# Tuning a nanobody against dihydrofolate reductase

The surface this nanobody covers on an actinomycete dihydrofolate reductase is built from short helices and their neighbouring loops. An acidic stretch runs along one side, next to a patch of aliphatic side chains and a shallow cluster of alanines, prolines and aromatic rings.

Target sequence: MRELTYYVATSLDGFIAAPDGTWSAFLDEGDHMDVLVDEFADSLPGHVQDALGIHSDATVFDTVIMGWTTYSAALDVGIVSPYPHLRQFVASRHRQTESPDVTVTADPVATVRELREEDGAGIWLAGGGALAGDLVDQIDRLVLKINPVVLGDGVRLFAGARYADRPFERTRLRAFDSGVVIAEYTRRAGVGS

Starting nanobody: QVQLQESGGGLVQAGGSLRLSCAASGSDIEHNRLGWYRQAPGKQRELVAAILYSGRTNYANSVKGRFTISRDNAANTVYLQMNSLKPEDTAVYYCNVLKWRGPFGLIDYWGQGTQVTVSS

Backbone model:
Amino acid sequence: MRELTYYVATSLDGFIAAPDGTWSAFLDEGDHMDVLVDEFADSLPGHVQDALGIHSDATVFDTVIMGWTTYSAALDVGIVSPYPHLRQFVASRHRQTESPDVTVTADPVATVRELREEDGAGIWLAGGGALAGDLVDQIDRLVLKINPVVLGDGVRLFAGARYADRPFERTRLRAFDSGVVIAEYTRRAGVGS
Amino acid sequence: QVQLQESGGGLVQAGGSLRLSCAASGSDIEHNRLGWYRQAPGKQRELVAAILYSGRTNYANSVKGRFTISRDNAANTVYLQMNSLKPEDTAVYYCNVLKWRGPFGLIDYWGQGTQVTVSS
Repeated sequence: MRELTYYVATSLDGFIAAPDGTWSAFLDEGDHMDVLVDEFADSLPGHVQDALGIHSDATVFDTVIMGWTTYSAALDVGIVSPYPHLRQFVASRHRQTESPDVTVTADPVATVRELREEDGAGIWLAGGGALAGDLVDQIDRLVLKINPVVLGDGVRLFAGARYADRPFERTRLRAFDSGVVIAEYTRRAGVGS
Repeated sequence: QVQLQESGGGLVQAGGSLRLSCAASGSDIEHNRLGWYRQAPGKQRELVAAILYSGRTNYANSVKGRFTISRDNAANTVYLQMNSLKPEDTAVYYCNVLKWRGPFGLIDYWGQGTQVTVSS
């Protein structure tokens, strides 16, 4: 069984990116960075790992799924296979990739359902808000890098999900001198709890 | 904006020592790749020493055992201790910070350079 983890930076008010899709508001310095580059090294792009001398072993995540807008940020800087150490899936109905390493899926809900039944390490949902909304009932774990910023508008952490009470249990909380809080939650089991 | 300011260069006799410093501002150096490069007249710029994100160090073969890269995170400064200097070490030495500007960006920052001249 593979666990689906939504591992993402967010503002205090629940946005994962500026309205134009950029991430400049999120801190790229401070003591919280040790968690990002050590514990979650699997989520570092391959070219970043190479440049910084980091080697991840795909033991936390071995698979990534992302929306087209998230993937296109890599394309905009000339990278067609951003996570070559992972199985890479991109949700899109109409787009195609130039990379044999990347699988485009028109049905990310079905794709994730099948992946969650396989043996392996975790599935990283990298974003964005619309894809997270589509996958909300399959997310097993949230790892939120809560940045000390209010954006007021932007890409929502979850977009387009139907209203439902979807309870999670906090399993870990870390506060950093940078002002970032990293909070982890696991989906609570069903009826009769 | 990241800014880098090198110091400590100069003229030294062969066999001598120098310590280069690179003071950084506008970004912490702790979570970046740090490097010293050098460029001799008529040659391409080459890596001399680096501190990787993990804290491990790498050296060019020509300087192993003679040069040591280090950092002081509180002072936001990176150093190059150069011992047993040879005339072939004569070059302009540049400080480099490679910063990850997430998720996919890598940006090199360079200092203005400091001249090291080793007389025979």

Residues are numbered sequentially along each chain, not by an antibody scheme. Every structure and outcome here is a computed prediction, untested by experiment. Each mutant is built from and compared with the reference, meaning the best design so far.

## 1. p.Leu106Pro

With p.Leu106Pro, predicted binding is far weaker. The binder's Leu106, in CDR3, rests against target His47, Val48 and Ala51, whereas proline reaches only Val48 and the nanobody changes position. Proline's short ring probably covers too little of this patch, and it may also bend the loop.

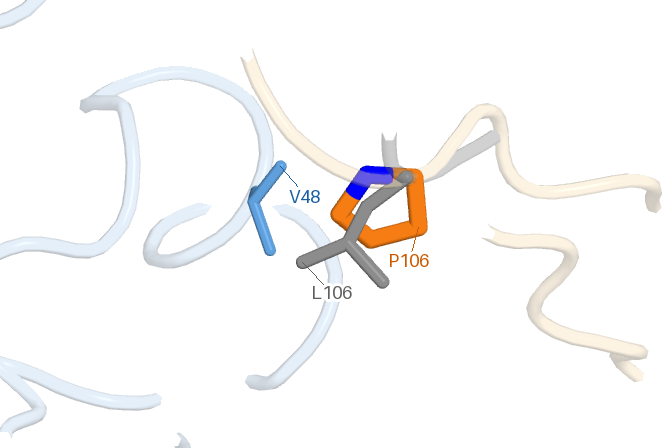
The p.Leu106Pro site and target Val48, with the old binder overlaid on the new pose (old side chain gray, new one orange, target residues blue). Here and below, any dashes link polar atoms that lie close in one sampled model; the text goes by what most predictions agree on, which may be fewer bonds.

## 2. p.Arg101Asn

Predicted affinity is much lower for p.Arg101Asn. In CDR3, the binder's Arg101 forms a salt bridge with target Asp28, while the shorter, neutral asparagine finds no lasting partner. This acidic loop seems to call for a long, positive side chain.

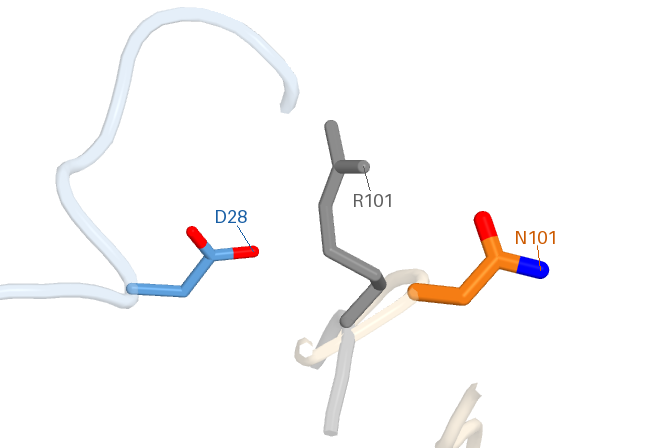
Close-up of p.Arg101Asn with target Asp28.

## 3. p.Arg33Met + p.Leu98Gln

The pair p.Arg33Met + p.Leu98Gln gives weaker predicted binding. The binder's Arg33, in CDR1, only grazes target Ala51 and Leu52, and methionine loses even that. In CDR3, Leu98 sits against target Ala51, but glutamine merely brushes the area. A polar amide may suit this greasy spot poorly, though either mutation could be responsible.

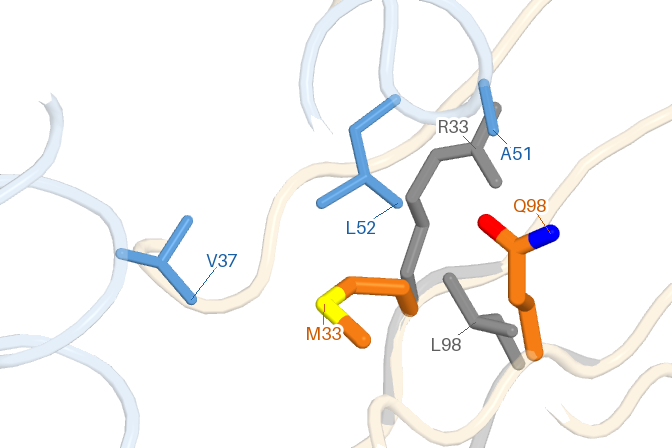
The p.Arg33Met and p.Leu98Gln sites near target Val37, Ala51 and Leu52, with the old binder overlaid on the new pose.

## 4. p.Asp28Ile

Predicted affinity is essentially unchanged by p.Asp28Ile. The binder's Asp28, in CDR1, lies near the like charge of target Glu29, which isoleucine hardly reaches. Any relief from repulsion may be small, or offset by the loss of the hydrogen bond from binder Ser27 to Glu29.

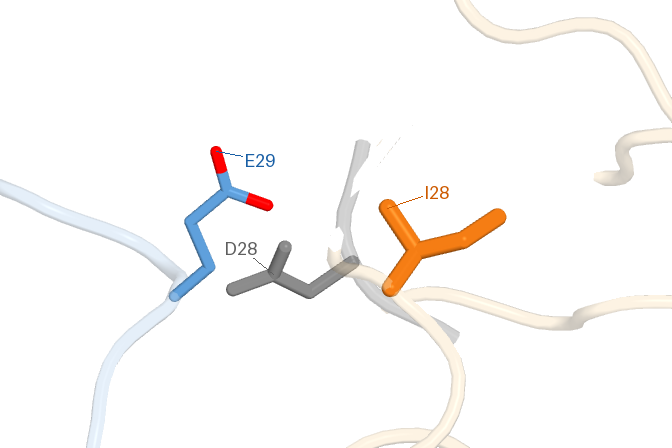
Close-up of p.Asp28Ile with target Glu29.

## 5. p.Tyr53Trp + p.Trp100Tyr

Predicted binding is stronger with p.Tyr53Trp + p.Trp100Tyr, which becomes the reference. In CDR2, the binder's Trp53 keeps the tyrosine's contacts with target Val37 and Leu52 and adds Met33, while giving up Ile54 and a backbone hydrogen bond. In CDR3, Tyr100 stays on target Leu44 and Val48 but releases Met33 and Val37. The rings may now share this hydrophobic surface better, although neither mutation can be credited alone.

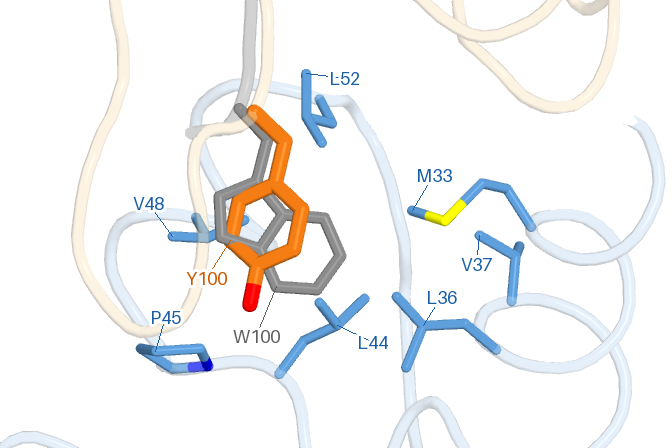
Close-up of p.Trp100Tyr among target Met33, Leu36, Val37, Leu44, Pro45, Val48 and Leu52.

## 6. p.Arg33Phe + p.Leu106Asp

For p.Arg33Phe + p.Leu106Asp, predicted affinity is lower. The binder's Arg33, which in this reference hydrogen-bonds to the backbone of target Ala51, gives way to a ring lying on target Leu52. Binder Asp106 hydrogen-bonds to target His47 and still touches Val48, but loses Ala51 and Leu52, and the nanobody shifts. Placing a carboxylate against nonpolar surface is plausibly costly, but this mutant alone cannot separate the two effects.

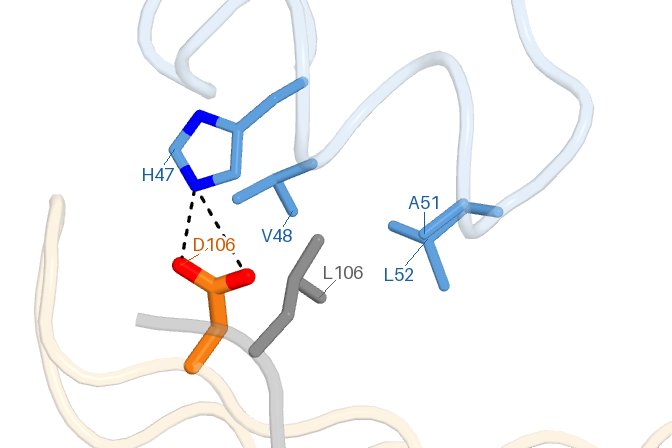
Close-up of p.Leu106Asp with target His47, Val48, Ala51 and Leu52.

## 7. p.Arg33Lys + p.Leu98Ile

The mutant p.Arg33Lys + p.Leu98Ile has about the same predicted affinity as the reference. The binder's Lys33 trades the hydrogen bond to target Ala51 for contact with target Leu52. Binder Ile98 keeps that leucine but loses Ala51. Both swaps preserve the side chain's character, so their effects may be small or may cancel.

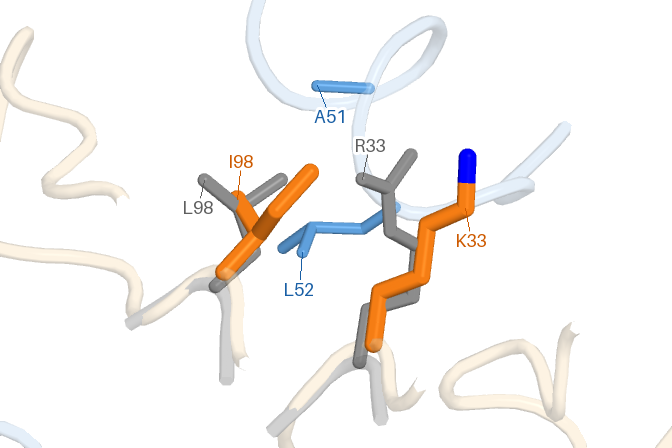
Close-up of p.Arg33Lys and p.Leu98Ile with target Ala51 and Leu52.

## 8. p.Leu34Val + p.Ser54Gly

Predicted binding holds level with p.Leu34Val + p.Ser54Gly. Neither binder position, 34 in CDR1 or 54 in CDR2, engages the target consistently before or after. In this pose, trimming them apparently takes little from the interface.

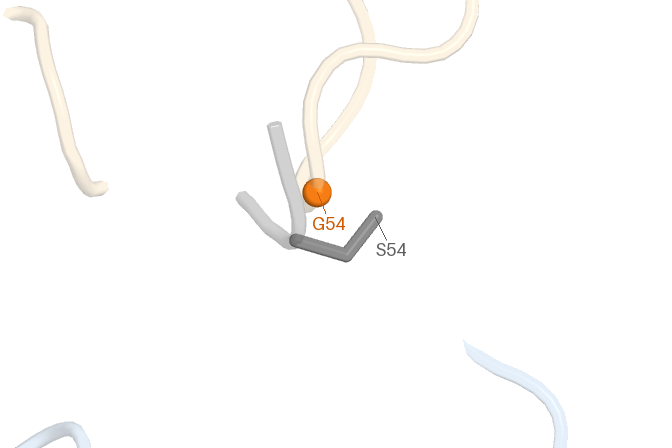
Close-up of p.Ser54Gly, with no target residue near enough to draw.

## 9. p.Leu52Ile

The mutation p.Leu52Ile makes no clear difference to predicted affinity. At this CDR2 position of the binder, both isomers lie against target Leu52 and Gly53. The contact seems indifferent to where the side chain branches.

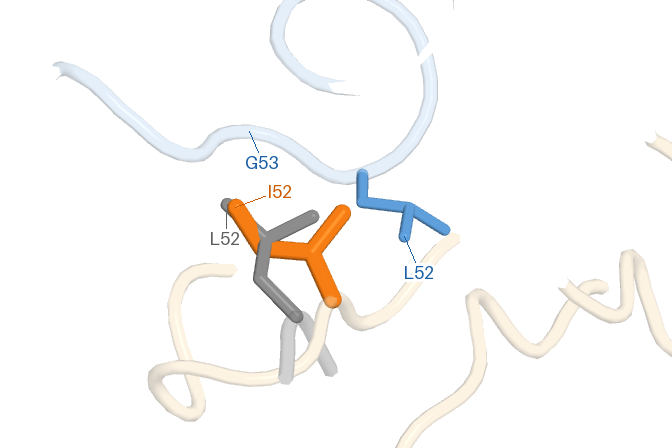
Close-up of p.Leu52Ile with target Leu52 and Gly53.

## 10. p.Ser27Asn

With p.Ser27Asn, predicted binding stays much as it was. The binder's Ser27, in CDR1, hydrogen-bonds to target Glu29, and asparagine does likewise while touching it more broadly. One small polar donor appears to serve as well as the other.

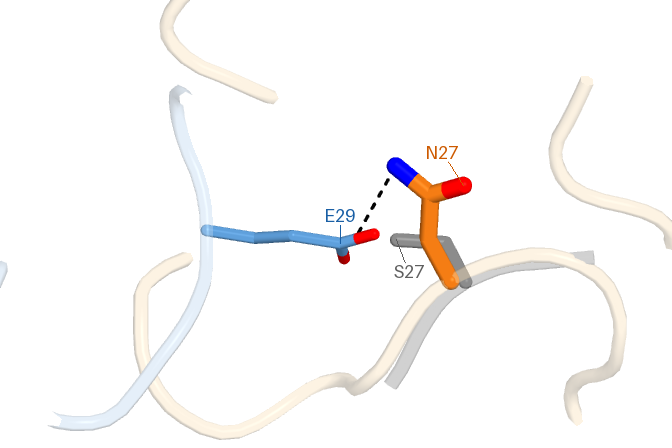
Close-up of p.Ser27Asn with target Glu29.

## 11. p.His31Thr + p.Phe104Trp

Combining p.His31Thr + p.Phe104Trp lowers predicted affinity. In CDR1, the binder's His31 touches target Gly30 and Met33 and hydrogen-bonds to Asp34, whereas threonine meets only Glu29 and Gly30. In CDR3, Phe104 nestles among target Pro45, His47, Ala73, Ala74, Pro82 and Tyr83. Tryptophan gains Trp23 and Ile79 but leaves Pro82 and Tyr83. The larger ring may fit less well, or the missing hydrogen bond may matter more.

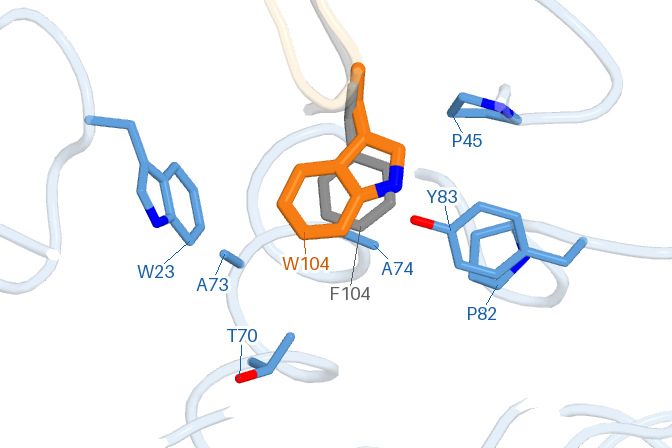
Close-up of p.Phe104Trp among target Trp23, Pro45, Thr70, Ala73, Ala74, Pro82 and Tyr83.

## 12. p.Asp28Asn

Predicted affinity is little changed by p.Asp28Asn. The binder loses its negative charge near target Glu29, and the amide makes only glancing contact. Together with the isoleucine mutant, this suggests that the repulsion costs little.

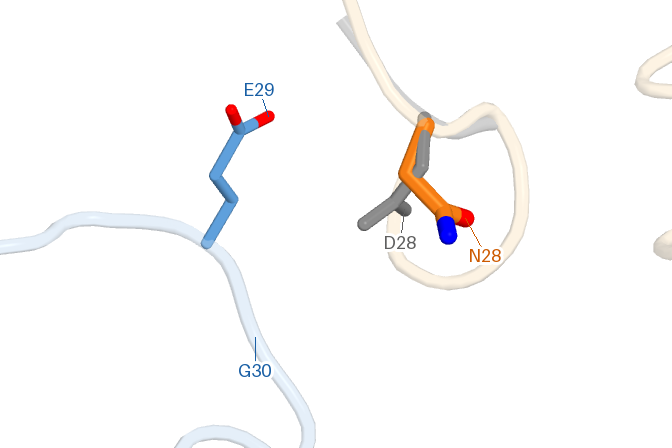
Close-up of p.Asp28Asn with target Glu29 and Gly30.

## 13. p.Arg33Phe

On its own, p.Arg33Phe makes predicted binding stronger and is carried forward. The binder's Phe33 lies on target Leu52, and framework Tyr37 takes over from arginine in hydrogen-bonding to the backbone of target Ala51. CDR1 also rearranges its polar contacts, with binder Asn32 replacing Ser27 at target Glu29. The ring probably covers the leucine better than a flexible, charged chain does. Mutant 6 differs from this one only by Asp106, so its weaker prediction traces to the aspartate.

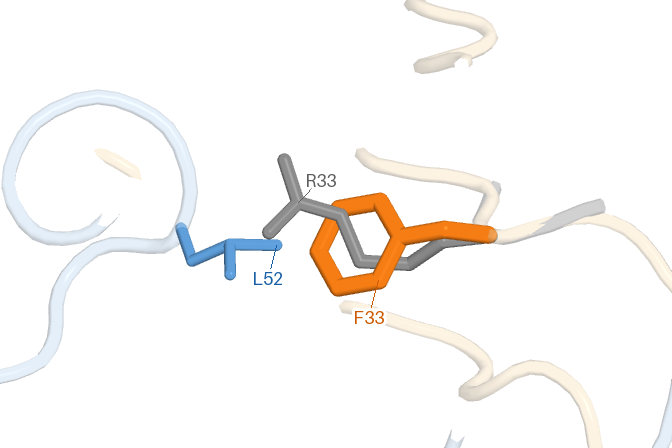
The p.Arg33Phe site and target Leu52, with the old binder overlaid on the new pose.

## 14. p.Leu98Val

Predicted affinity is higher with p.Leu98Val, the new reference. The binder's Val98 meets target Ala51 and Leu52 just as leucine does. The gains lie in the framework, where Tyr37 adds a hydrogen bond to the backbone of target Gly53 and Leu47 settles against that glycine, while CDR1 gives up hydrogen bonds to target Glu29 and Gly30. The shorter side chain may let the framework come closer.

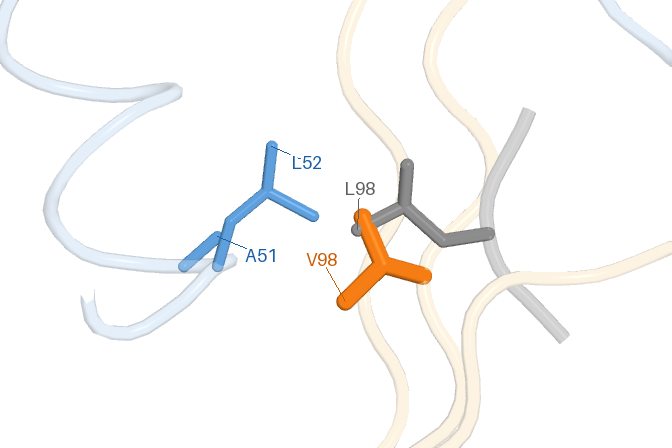
Close-up of p.Leu98Val with target Ala51 and Leu52.

## 15. p.Gly105Arg

Introducing p.Gly105Arg weakens predicted binding. Neither residue at this CDR3 position holds on to the target, so direct contacts do not explain the result. Binder Val98 does lose target Ala51, and Tyr37 loses its bond to target Gly53, hinting that the loop relies on glycine's flexibility.

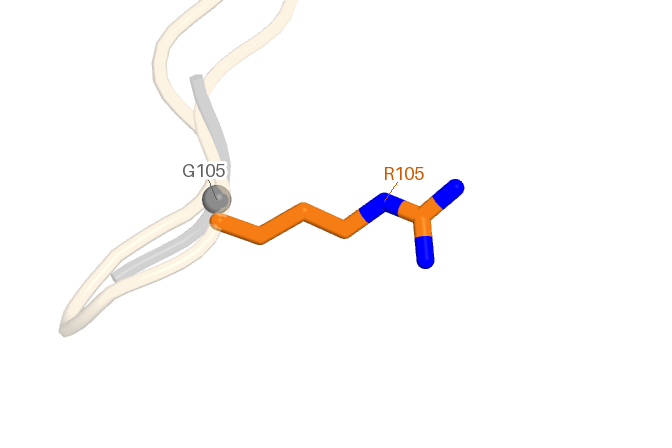
Close-up of p.Gly105Arg, with no target residue near enough to draw.

## 16. p.Ser54Gly

For p.Ser54Gly, predicted affinity is lower. In this reference the binder's Ser54 touches target Asp31 and hydrogen-bonds to Asp34 through both side chain and backbone. Glycine keeps only the backbone bond, and binder Tyr100 slips off target Leu36 and Leu44. The same mutation was tolerated in mutant 8, when the serine had no partner, so its value seems to depend on the pose.

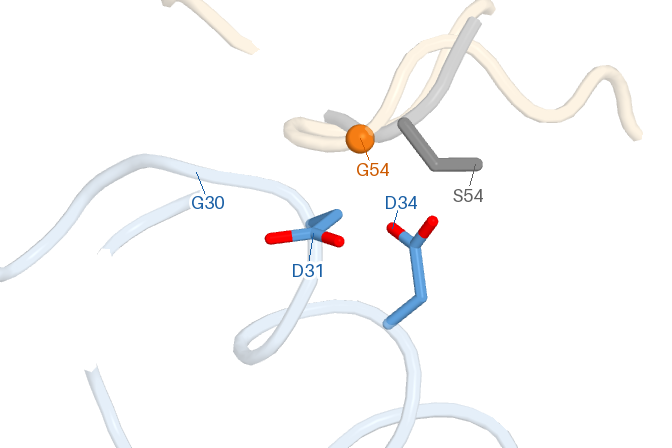
Close-up of p.Ser54Gly with target Gly30, Asp31 and Asp34.

## 17. p.Phe33Lys

Predicted binding is far weaker with p.Phe33Lys. The binder's Phe33 covers target Leu52, whereas lysine only skims it and Ala51. The nanobody moves, and its Tyr37 loses the bonds to target Ala51 and Gly53. Lysine was tolerated in mutant 7, but there it replaced arginine. Here it replaces a ring that appears to help seat the framework.

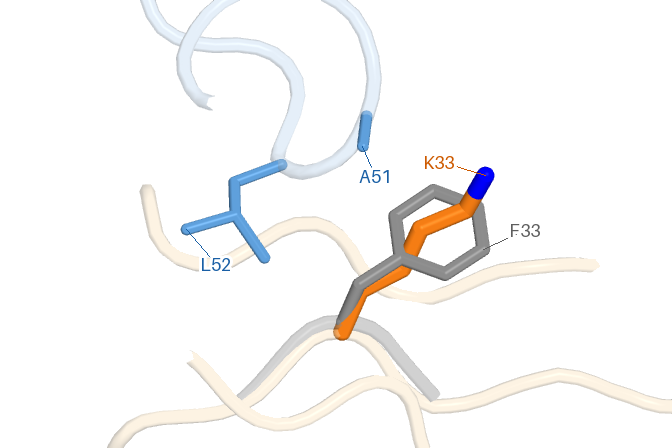
The p.Phe33Lys site near target Ala51 and Leu52, with the old binder overlaid on the new pose.

## What the target wants from a binder

The best design overall is mutant 14, carrying p.Arg33Phe + p.Tyr53Trp + p.Leu98Val + p.Trp100Tyr. Its predicted affinity is far higher than the starting nanobody's, and its interface is modelled with confidence.

Final nanobody: QVQLQESGGGLVQAGGSLRLSCAASGSDIEHNFLGWYRQAPGKQRELVAAILWSGRTNYANSVKGRFTISRDNAANTVYLQMNSLKPEDTAVYYCNVVKYRGPFGLIDYWGQGTQVTVSS

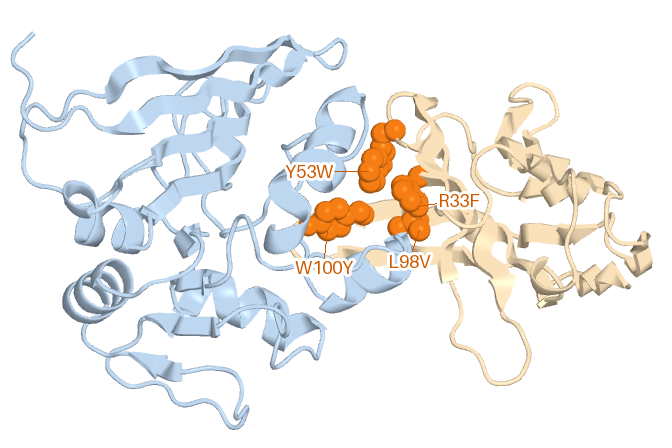
The final complex, with the target pale blue, the binder pale orange and side chains that differ from the start as orange spheres.

The predictions favor nonpolar cover for target His47, Val48, Ala51 and Leu52, supplied by an aromatic ring at binder position 33, a compact valine at 98 and leucine at 106. Beside these, binder Tyr37 bonds to the backbone of target Ala51 and Gly53. Binder Trp53 and Tyr100, favored as a pair, cover the hydrophobic surface around target Met33, Val37 and Leu44, while Phe104 occupies the hollow by target Pro45, Ala73 and Tyr83.

Along the acidic edge, the predictions favor binder Arg101 opposite target Asp28 and the Ser54 hydroxyl opposite Asp34. Binder Arg56 also forms salt bridges with target Asp34 and Asp38, though no mutant tests it.

They disfavor proline or aspartate at binder position 106, lysine in place of Phe33, arginine in place of Gly105, and removal of the Arg101 charge or the engaged Ser54 hydroxyl. The substitutions tried at binder positions 27, 28 and 52 make little predicted difference.